# Editing a minibinder against a Rotaria poly [ADP-ribose] polymerase

The surface in question is a tyrosine-rich patch on a poly [ADP-ribose] polymerase from Rotaria, where an exposed strand edge runs beside a short helix. A 69-residue minibinder covers it with its own first helix and fourth strand.

Target: MNAEKFLYHGCSDVAALNITQDYFNRSFAGKNGTVYGNGVYFSSMASYSHSYAVPNKHGKRCMFYARVLVGHTTLGDTTMKVCPQNYQTTTDGEHIYVTYHDTQAYRQYLICYK

Starting binder: DEEEEELLKIIEKDLEDMRRELRRLGLSQVPSEIEVEGFTIRKKGGVIIIDLKAKGFEIEIILFFKDSQ

Predicted complex (target, then binder):
């Protein structure tokens, strides 16, 4: 049984295009912070992810609502470049989850908004 | 379209969860309910992309399905 959550990921329109084609791969690590590990950041709070959904030249913002295999989580820190053994994500203990493998998250929905 | 409506029923909860969370951002033009005007279906790279347009505001939601053959 996989522990899975729908979580938000805000990003630029360029990043959204790339994620659409290449999924949430490791090249997106560190784009939305590194405090809880150097991976790809997701949040249960759209308000958090909204701050990373920078508007394009037309004022349009991009946010994914993604299926994330969170599994066992542990507190993250700035030194983590891979997830600790036996854990699948790191977290802030509240609403942030950080992934480290390309296949941990699936871009189920892309929300384009102003 | 009948296939269109069946798909929307499957994803209805996810759409409502997203609407509720987006309204918490204070985006006042987001309606109390998302009513989908229609959708278009595109197939790219082994996935199905369904473009949904919600009535009355400038939010577009793109749904990605894996080809579940």
């Amino acid at each position: 049984m996989n522990a899975e959550k729908f979580l938000y990921h805000g990003c630029s329109d360029v990043a959204a295009l790339n994620i659409t084609q290449d999924y949430f791969n490791r090249s997106f690590a560190g784009k939305n912070g590194t405090v809880y590990g150097n991976g790809v950041y997701f949040s249960s709070m759209a308000s958090y992810s909204h701050s990373y959904a920078v508007p394009n030249k037309h004022g349009k913002r991009c946010m994914f609502y993604a299926r994330v295999l969170v599994g066992h989580t542990t507190l993250g820190d700035t030194t983590m470049k891979v997830c600790p053994q036996n854990y699948q994500t790191t977290t802030d203990g509240e609403h942030i989850y950080v992934t480290y493998h390309d296949t941990q998250a699936y871009r189920q929905y892309l929300i384009c908004y102003k | 379209d009948e296939e269109e409506e069946e798909l929307l029923k499957i994803i209805e909860k996810d759409l409502e969860d997203m609407r509720r969370e987006l309204r918490r951002l204070g985006l006042s033009q987001v309606p109390s309910e998302i009513e989908v005007e229609g959708f278009t279906i595109r197939k790219k790279g082994g996935v199905i992309i369904i473009d949904l347009k919600a009535k009355g505001f400038e939010i577009e939601i793109i749904l990605f399905f894996k080809d579940s053959q």

Every structure and outcome here is computed, and no affinity has been measured. A script picks the edits and applies them to the template, the best design so far. Edited positions are always the binder's, and the residues they touch are the target's.

## Leu25Ile, Leu52Thr and Ile62Thr

In the binder's helix, Leu25 rests on Ser47 and His50. Leu52 has no steady contact, while Ile62 packs on Leu110 and pairs with its backbone. After these edits, is binding more or less avid?

Prediction: far more avidly bound, it seems, and this becomes the template.

Thr62 keeps only the backbone bond, and neither Ile25 nor Thr52 holds a contact. The pose shifts: binder Asp14 leaves Phe6 and Tyr109, while binder Glu4 reaches His50 and Leu7 meets Tyr113. The reseated helix may explain the gain, but no single edit can claim it.

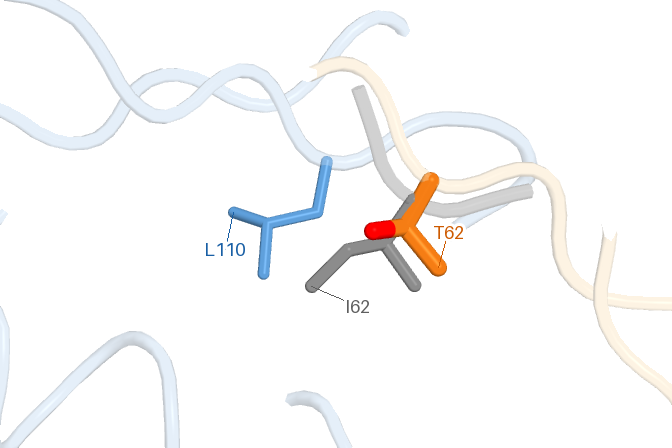
Ile62Thr beside target Leu110, with the old side chain gray, the new one orange and target residues blue. In every panel, a dashed line is a polar contact in that particular model; the discussion ignores those that don't recur across predictions.

## Glu12Leu and Leu15Trp

Glu12 touches Ala46, and Leu15 nestles among Tyr8, Tyr65, Tyr109 and Ile111. Would these edits hurt the binder's grip?

Prediction: yes, they would weaken it greatly.

No reliable pose emerges. Tryptophan may be too bulky for leucine's niche, though Glu12Leu could contribute.

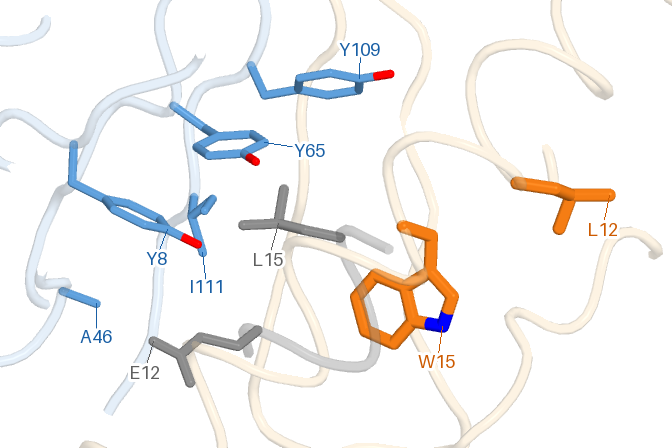
Leu15Trp and Glu12Leu with target Tyr8, Ala46, Tyr65, Tyr109 and Ile111.

## Leu8Glu, Ile59Phe and Leu63Phe

Leu8 lies against Ser47 and His50, Ile59 grazes Ile111 through Tyr113, and Leu63 covers Gln108 and Tyr109. True or false: this variant would outperform the template.

Prediction: false, it would underperform.

Phe59 packs on Tyr113 and Phe63 keeps leucine's partners, but Glu8 loses its hold. The pose moves, detaching binder Glu4 and Leu7. A charge replacing a greasy contact plausibly loosens that end of the helix.

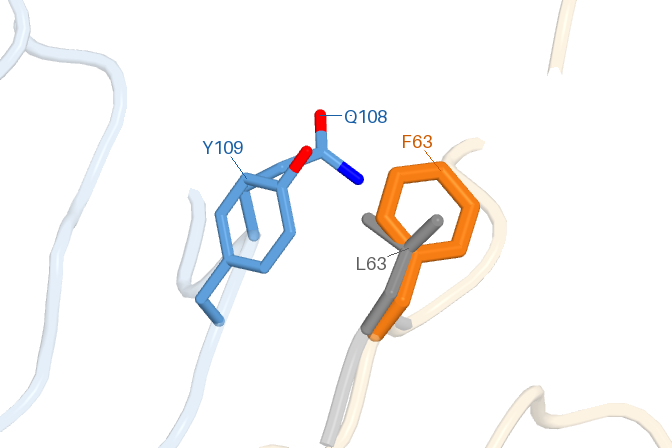
Leu63Phe beside target Gln108 and Tyr109.

## Glu12Asp, Met18Asn and Glu58Leu

Glu12 sits on Ala46 and Met18 on Tyr109, while Glu58 packs and pairs backbones with Lys114. Does the edited binder hold on more or less avidly?

Prediction: much less avidly, it seems.

Asp12 hydrogen-bonds to Tyr8 and Leu58 preserves both contacts, but Asn18 lets go. Short polar side chains may suit this aromatic surface poorly.

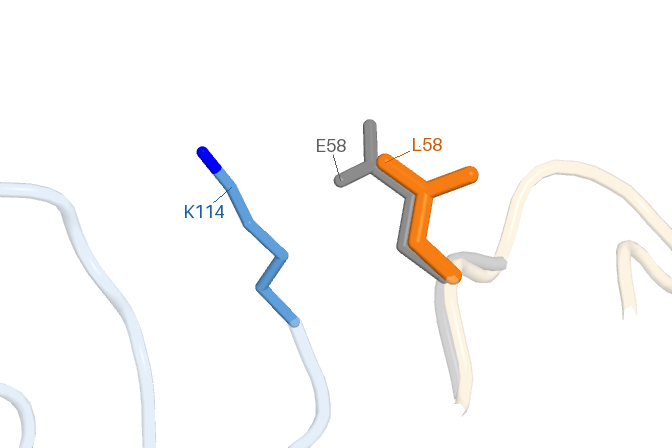
Glu58Leu beside target Lys114.

## Leu63Gln and Phe64Ser

Leu63 packs on Gln108 and Tyr109. Phe64 leans on Thr20, Arg107 and Leu110, its backbone bonded to Gln108. Would the grip suffer?

Prediction: yes, severely.

The model cannot place the binder with confidence. Removing two neighboring hydrophobic side chains probably strips this strand end of its anchorage.

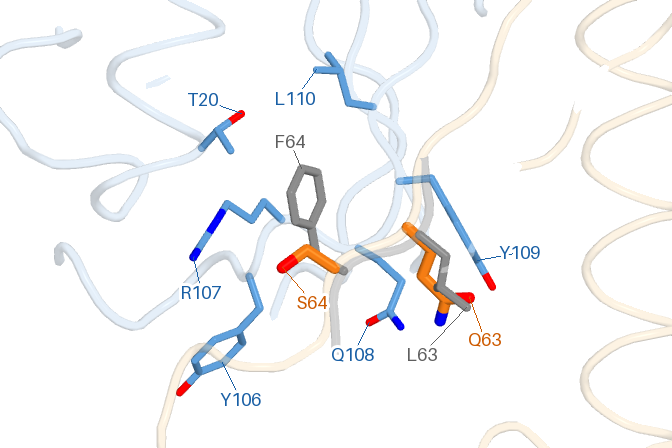
Phe64Ser and Leu63Gln with target Thr20 and Tyr106 through Leu110.

## Glu4Lys, Leu15His and Lys66Leu

Glu4 hydrogen-bonds to His50, and Leu15 fills its tyrosine niche. Lys66 touches Tyr106, close to the similarly charged Arg67. True or false: this variant would beat the template.

Prediction: false, it would fall far short.

The pose is uncertain. Burying a polar histidine could be costly, as could reversing the charge at position 4.

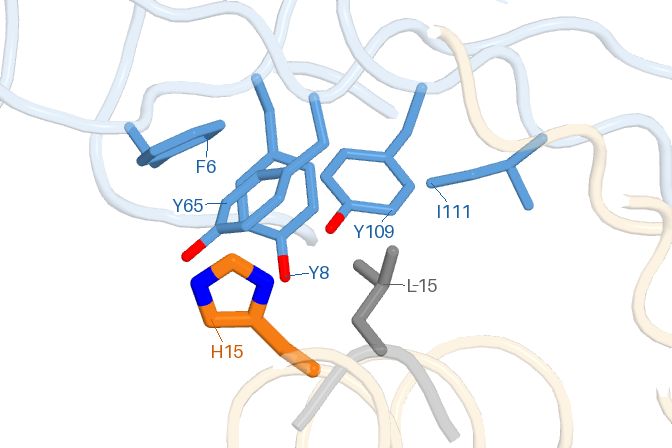
Leu15His, with the variant laid onto the template's pose, among target Phe6, Tyr8, Tyr65, Tyr109 and Ile111.

## Met18Leu and Lys66Pro

Met18 packs on Tyr109, and Lys66 meets Tyr106 through packing and a backbone bond. Do these edits make binding more or less avid?

Prediction: apparently neither, so the template stays.

Leu18 only brushes Tyr109. Pro66 still packs on Tyr106, shedding both the bond and the charge near Arg67. Small losses and gains may cancel.

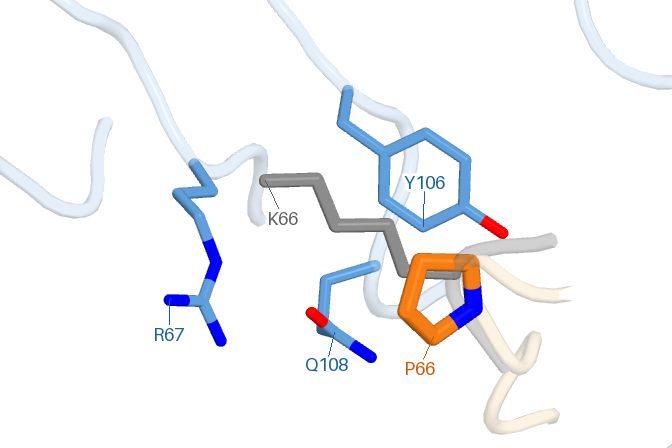
Lys66Pro with target Arg67, Tyr106 and Gln108.

## Glu58Ile and Leu63Ser

Glu58 lies along Lys114, and Leu63 spans Gln108 and Tyr109. Would this pair weaken the grip?

Prediction: yes, by a wide margin.

Ile58 retains just the backbone bond, and Ser63 reaches only Tyr109. Despite new hydrogen bonds elsewhere, binder Leu15 loses Tyr8 and Met18 loses Tyr109. Serine is probably too small to replace leucine's packing.

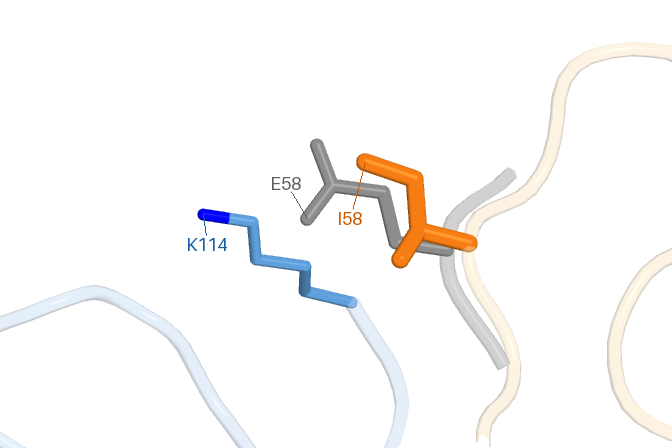
Glu58Ile beside target Lys114.

## Glu12Gln and Phe65Asp

Glu12 touches Ala46, while Phe65, in the binder's tail, bonds to Tyr106 through its backbone. True or false: this variant would outdo the template.

Prediction: false, the two would roughly tie.

Gln12 skims Tyr8 and Ala46, and Asp65 keeps the backbone bond. Neither the charge at 12 nor the ring at 65 seems essential.

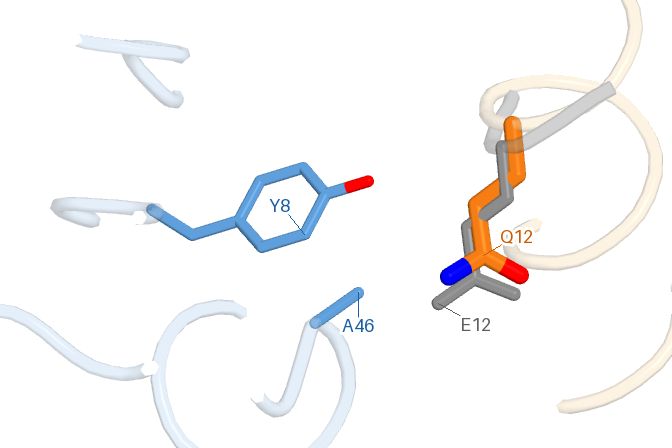
Glu12Gln near target Tyr8 and Ala46.

## Ile11Phe and Phe65Gln

Ile11 packs on Ile111 and Tyr113, and Phe65 has its backbone bond to Tyr106. Is the edited binder more or less avid?

Prediction: less avid, it seems.

Phe11 adds Met63 to its partners, but binder Leu15 loses Tyr109, and Gln65 merely grazes Tyr106 and Gln108. The larger ring may nudge the helix out of place.

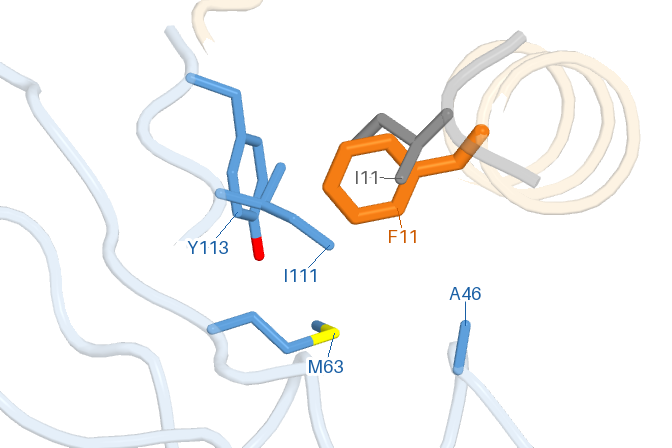
Ile11Phe with target Ala46, Met63, Ile111 and Tyr113.

## Asp17Ala and Glu60Arg

Asp17 has no steady contact, and Glu60 pairs backbones with Cys112. Would these edits hurt the grip?

Prediction: no, they would improve it greatly, making this the new template.

Ala17 stays clear of the target, Arg60 keeps the pairing, and binder residues 65 and 66 lose their bonds to Tyr106. The contacts do not explain the gain. Removing two negative charges might help, as might alanine's preference for helices.

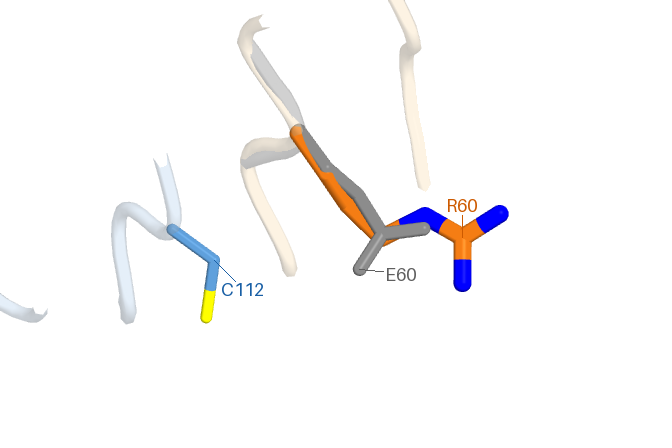
Glu60Arg beside target Cys112.

## Glu58Ile and Phe65Met

Glu58 pairs backbones with Lys114, and Phe65 now just skims Tyr106 and Gln108. True or false: this variant would surpass the template.

Prediction: false, they would be about level, and the template stands.

Ile58 keeps the pairing and packs on Lys114, while Met65 remains peripheral. Tolerance of Glu58Ile here points to Leu63Ser as the likelier cause of that earlier pair's decline.

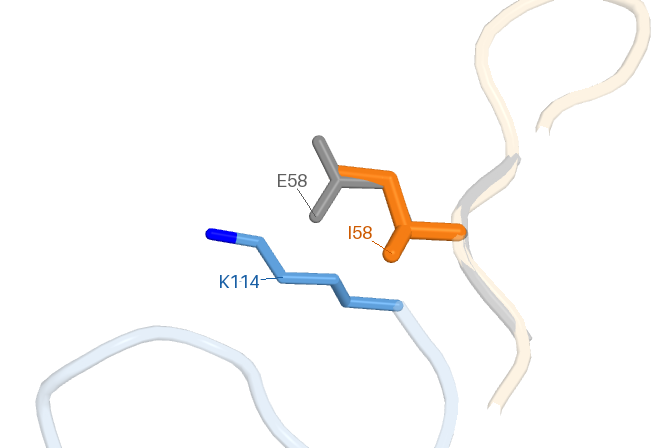
Glu58Ile against target Lys114.

## Arg19Asn, Ile59Phe and Ile61Val

Arg19 stretches across Phe6, Tyr65 and Tyr109. Ile59 grazes the strand edge, and Ile61 packs on Tyr109 and Ile111. Does binding become more or less avid?

Prediction: far less avid, it seems.

No dependable pose is found. Shortening positions 19 and 61 together may uncover too much of Tyr109.

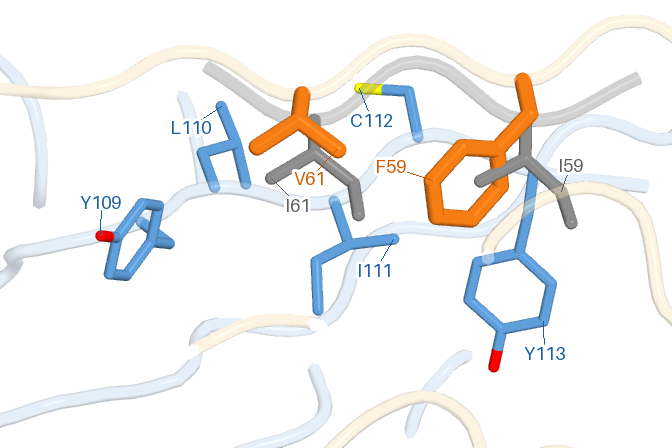
Ile61Val and Ile59Phe along target Tyr109 through Tyr113.

## Glu12Trp and Ile59Trp

Glu12 rests on Ala46, and Ile59 lightly touches Ile111 through Tyr113. Would two tryptophans harm the grip?

Prediction: yes, badly.

Trp12 packs on and hydrogen-bonds to Tyr65, and Trp59 covers Ile111 and Tyr113. However, binder Leu7 and Leu8 lose their contacts, suggesting that the rings displace the helix.

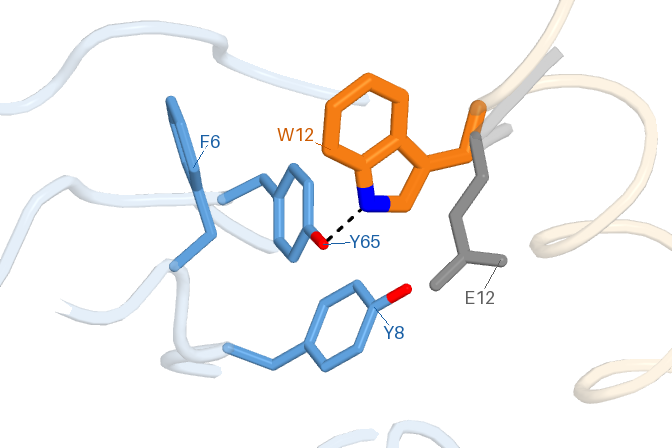
Glu12Trp, with the old binder laid onto the new pose, near target Phe6, Tyr8 and Tyr65.

## Arg19Glu, Ile59Phe and Ile61Val

Arg19 covers Phe6, Tyr65 and Tyr109, Ile59 skims the strand edge, and Ile61 meets Tyr109 and Ile111. True or false: this version would outperform the template.

Prediction: false, it would do worse.

Phe59 packs on Ile111 and Tyr113, but Glu19 loses Tyr65 and Val61 loses Ile111. Only position 19 distinguishes this from the asparagine variant, so glutamate's greater length may account for the milder decline.

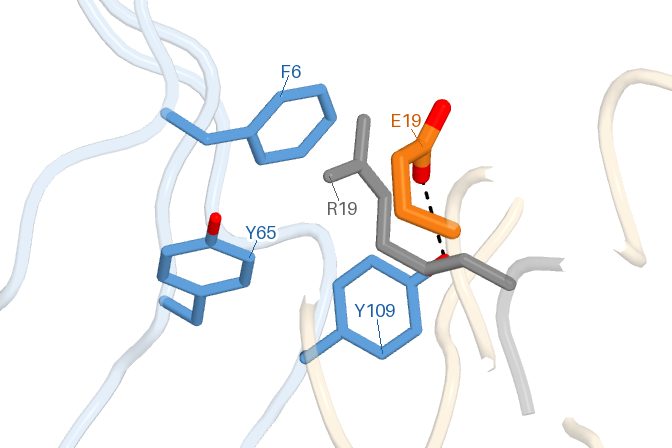
Arg19Glu with target Phe6, Tyr65 and Tyr109.

## Ile11Val, Arg19Ile and Arg60Leu

Ile11 sits on Ile111 and Tyr113, Arg19 on its three aromatic rings, and Arg60 pairs with Cys112. Is binding more or less avid afterward?

Prediction: much less avid, it seems.

The binder's placement is uncertain. Valine and isoleucine may lack the reach of the residues they replace, though the lost positive charges could also matter.

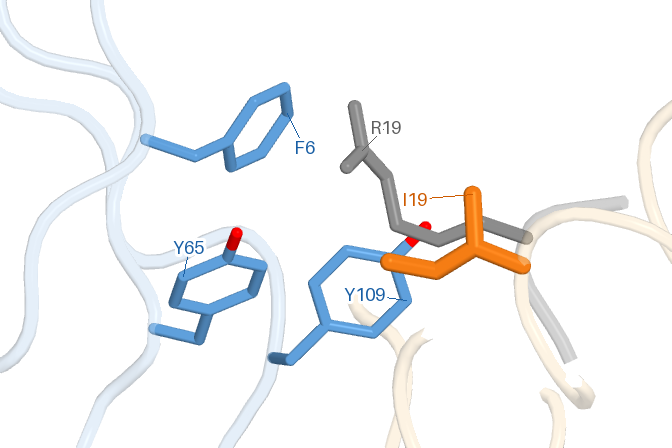
Arg19Ile with target Phe6, Tyr65 and Tyr109.

## Phe57Glu and Ile61Phe

Phe57 hardly touches Lys114, while Ile61 packs on Tyr109 and Ile111. Would these edits loosen the grip?

Prediction: no, they would improve it, and the variant becomes the template.

Glu57 forms a salt bridge with Lys114, Phe61 packs on Ile111 alone, and binder Arg19 gains a hydrogen bond to Tyr109. These plausibly outweigh the losses, which include binder Glu58's backbone pairing, but the two edits cannot be separated.

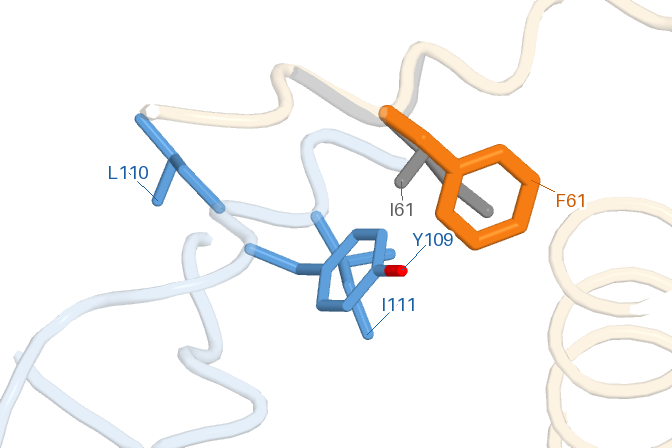
Ile61Phe beside target Tyr109, Leu110 and Ile111.

## Arg24Gly and Leu63Tyr

Arg24 makes no steady contact, and Leu63 covers Gln108 and Tyr109. True or false: this variant would better the template.

Prediction: false, it would about match it, so the edits are not kept.

Gly24 stays off the target and Tyr63 keeps both partners. Position 63 apparently has room for a ring.

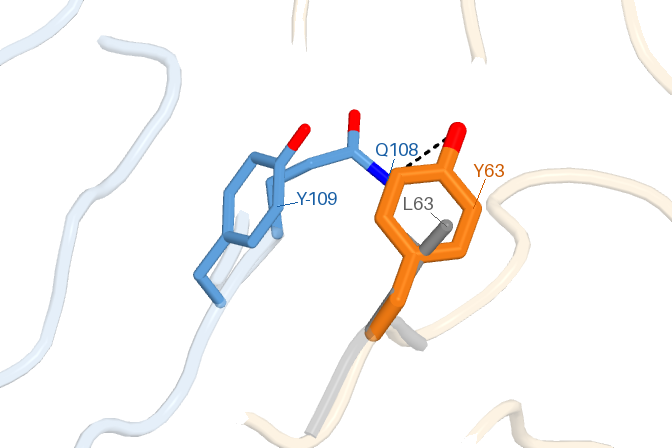
Leu63Tyr beside target Gln108 and Tyr109.

## What this target wants

The best design carries Asp17Ala, Leu25Ile, Leu52Thr, Phe57Glu, Glu60Arg, Ile61Phe and Ile62Thr. It has a confidently modelled interface and is predicted to bind far better than the start.

Final binder: DEEEEELLKIIEKDLEAMRRELRRIGLSQVPSEIEVEGFTIRKKGGVIIIDTKAKGEEIRFTLFFKDSQ

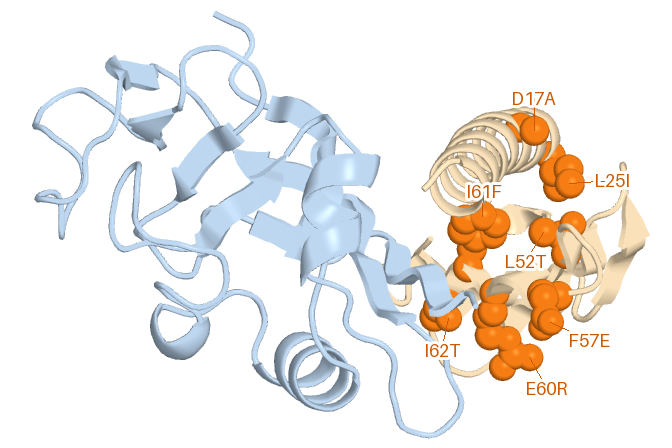
The final complex, with the target pale blue, the binder pale orange and side chains that differ from the start as orange spheres.

On the binder's helix, the predictions favor medium-sized hydrophobic side chains: Leu7 on target Tyr113, Leu8 on Ser47 and His50, Ile11 on Ile111 and Tyr113, and Leu15 among Tyr8, Tyr65 and Tyr109. Long Arg19 spans the target's aromatic rings, and binder Glu4 forms a salt bridge with target Arg61.

On the binder's strand, they favor backbone pairing from positions 60, 62 and 64 to target Cys112, Leu110 and Gln108. Substantial side chains suit 61, 63 and 64, with an acid at 57 facing target Lys114. Positions 58, 65 and 66 look forgiving.

Since edits always came in groups, the warnings are inferences. The predictions discourage large rings at binder positions 11, 15 and 59, shortening 19 or 61, and trading the hydrophobic side chains at 8, 18, 63 or 64 for small or charged polar ones.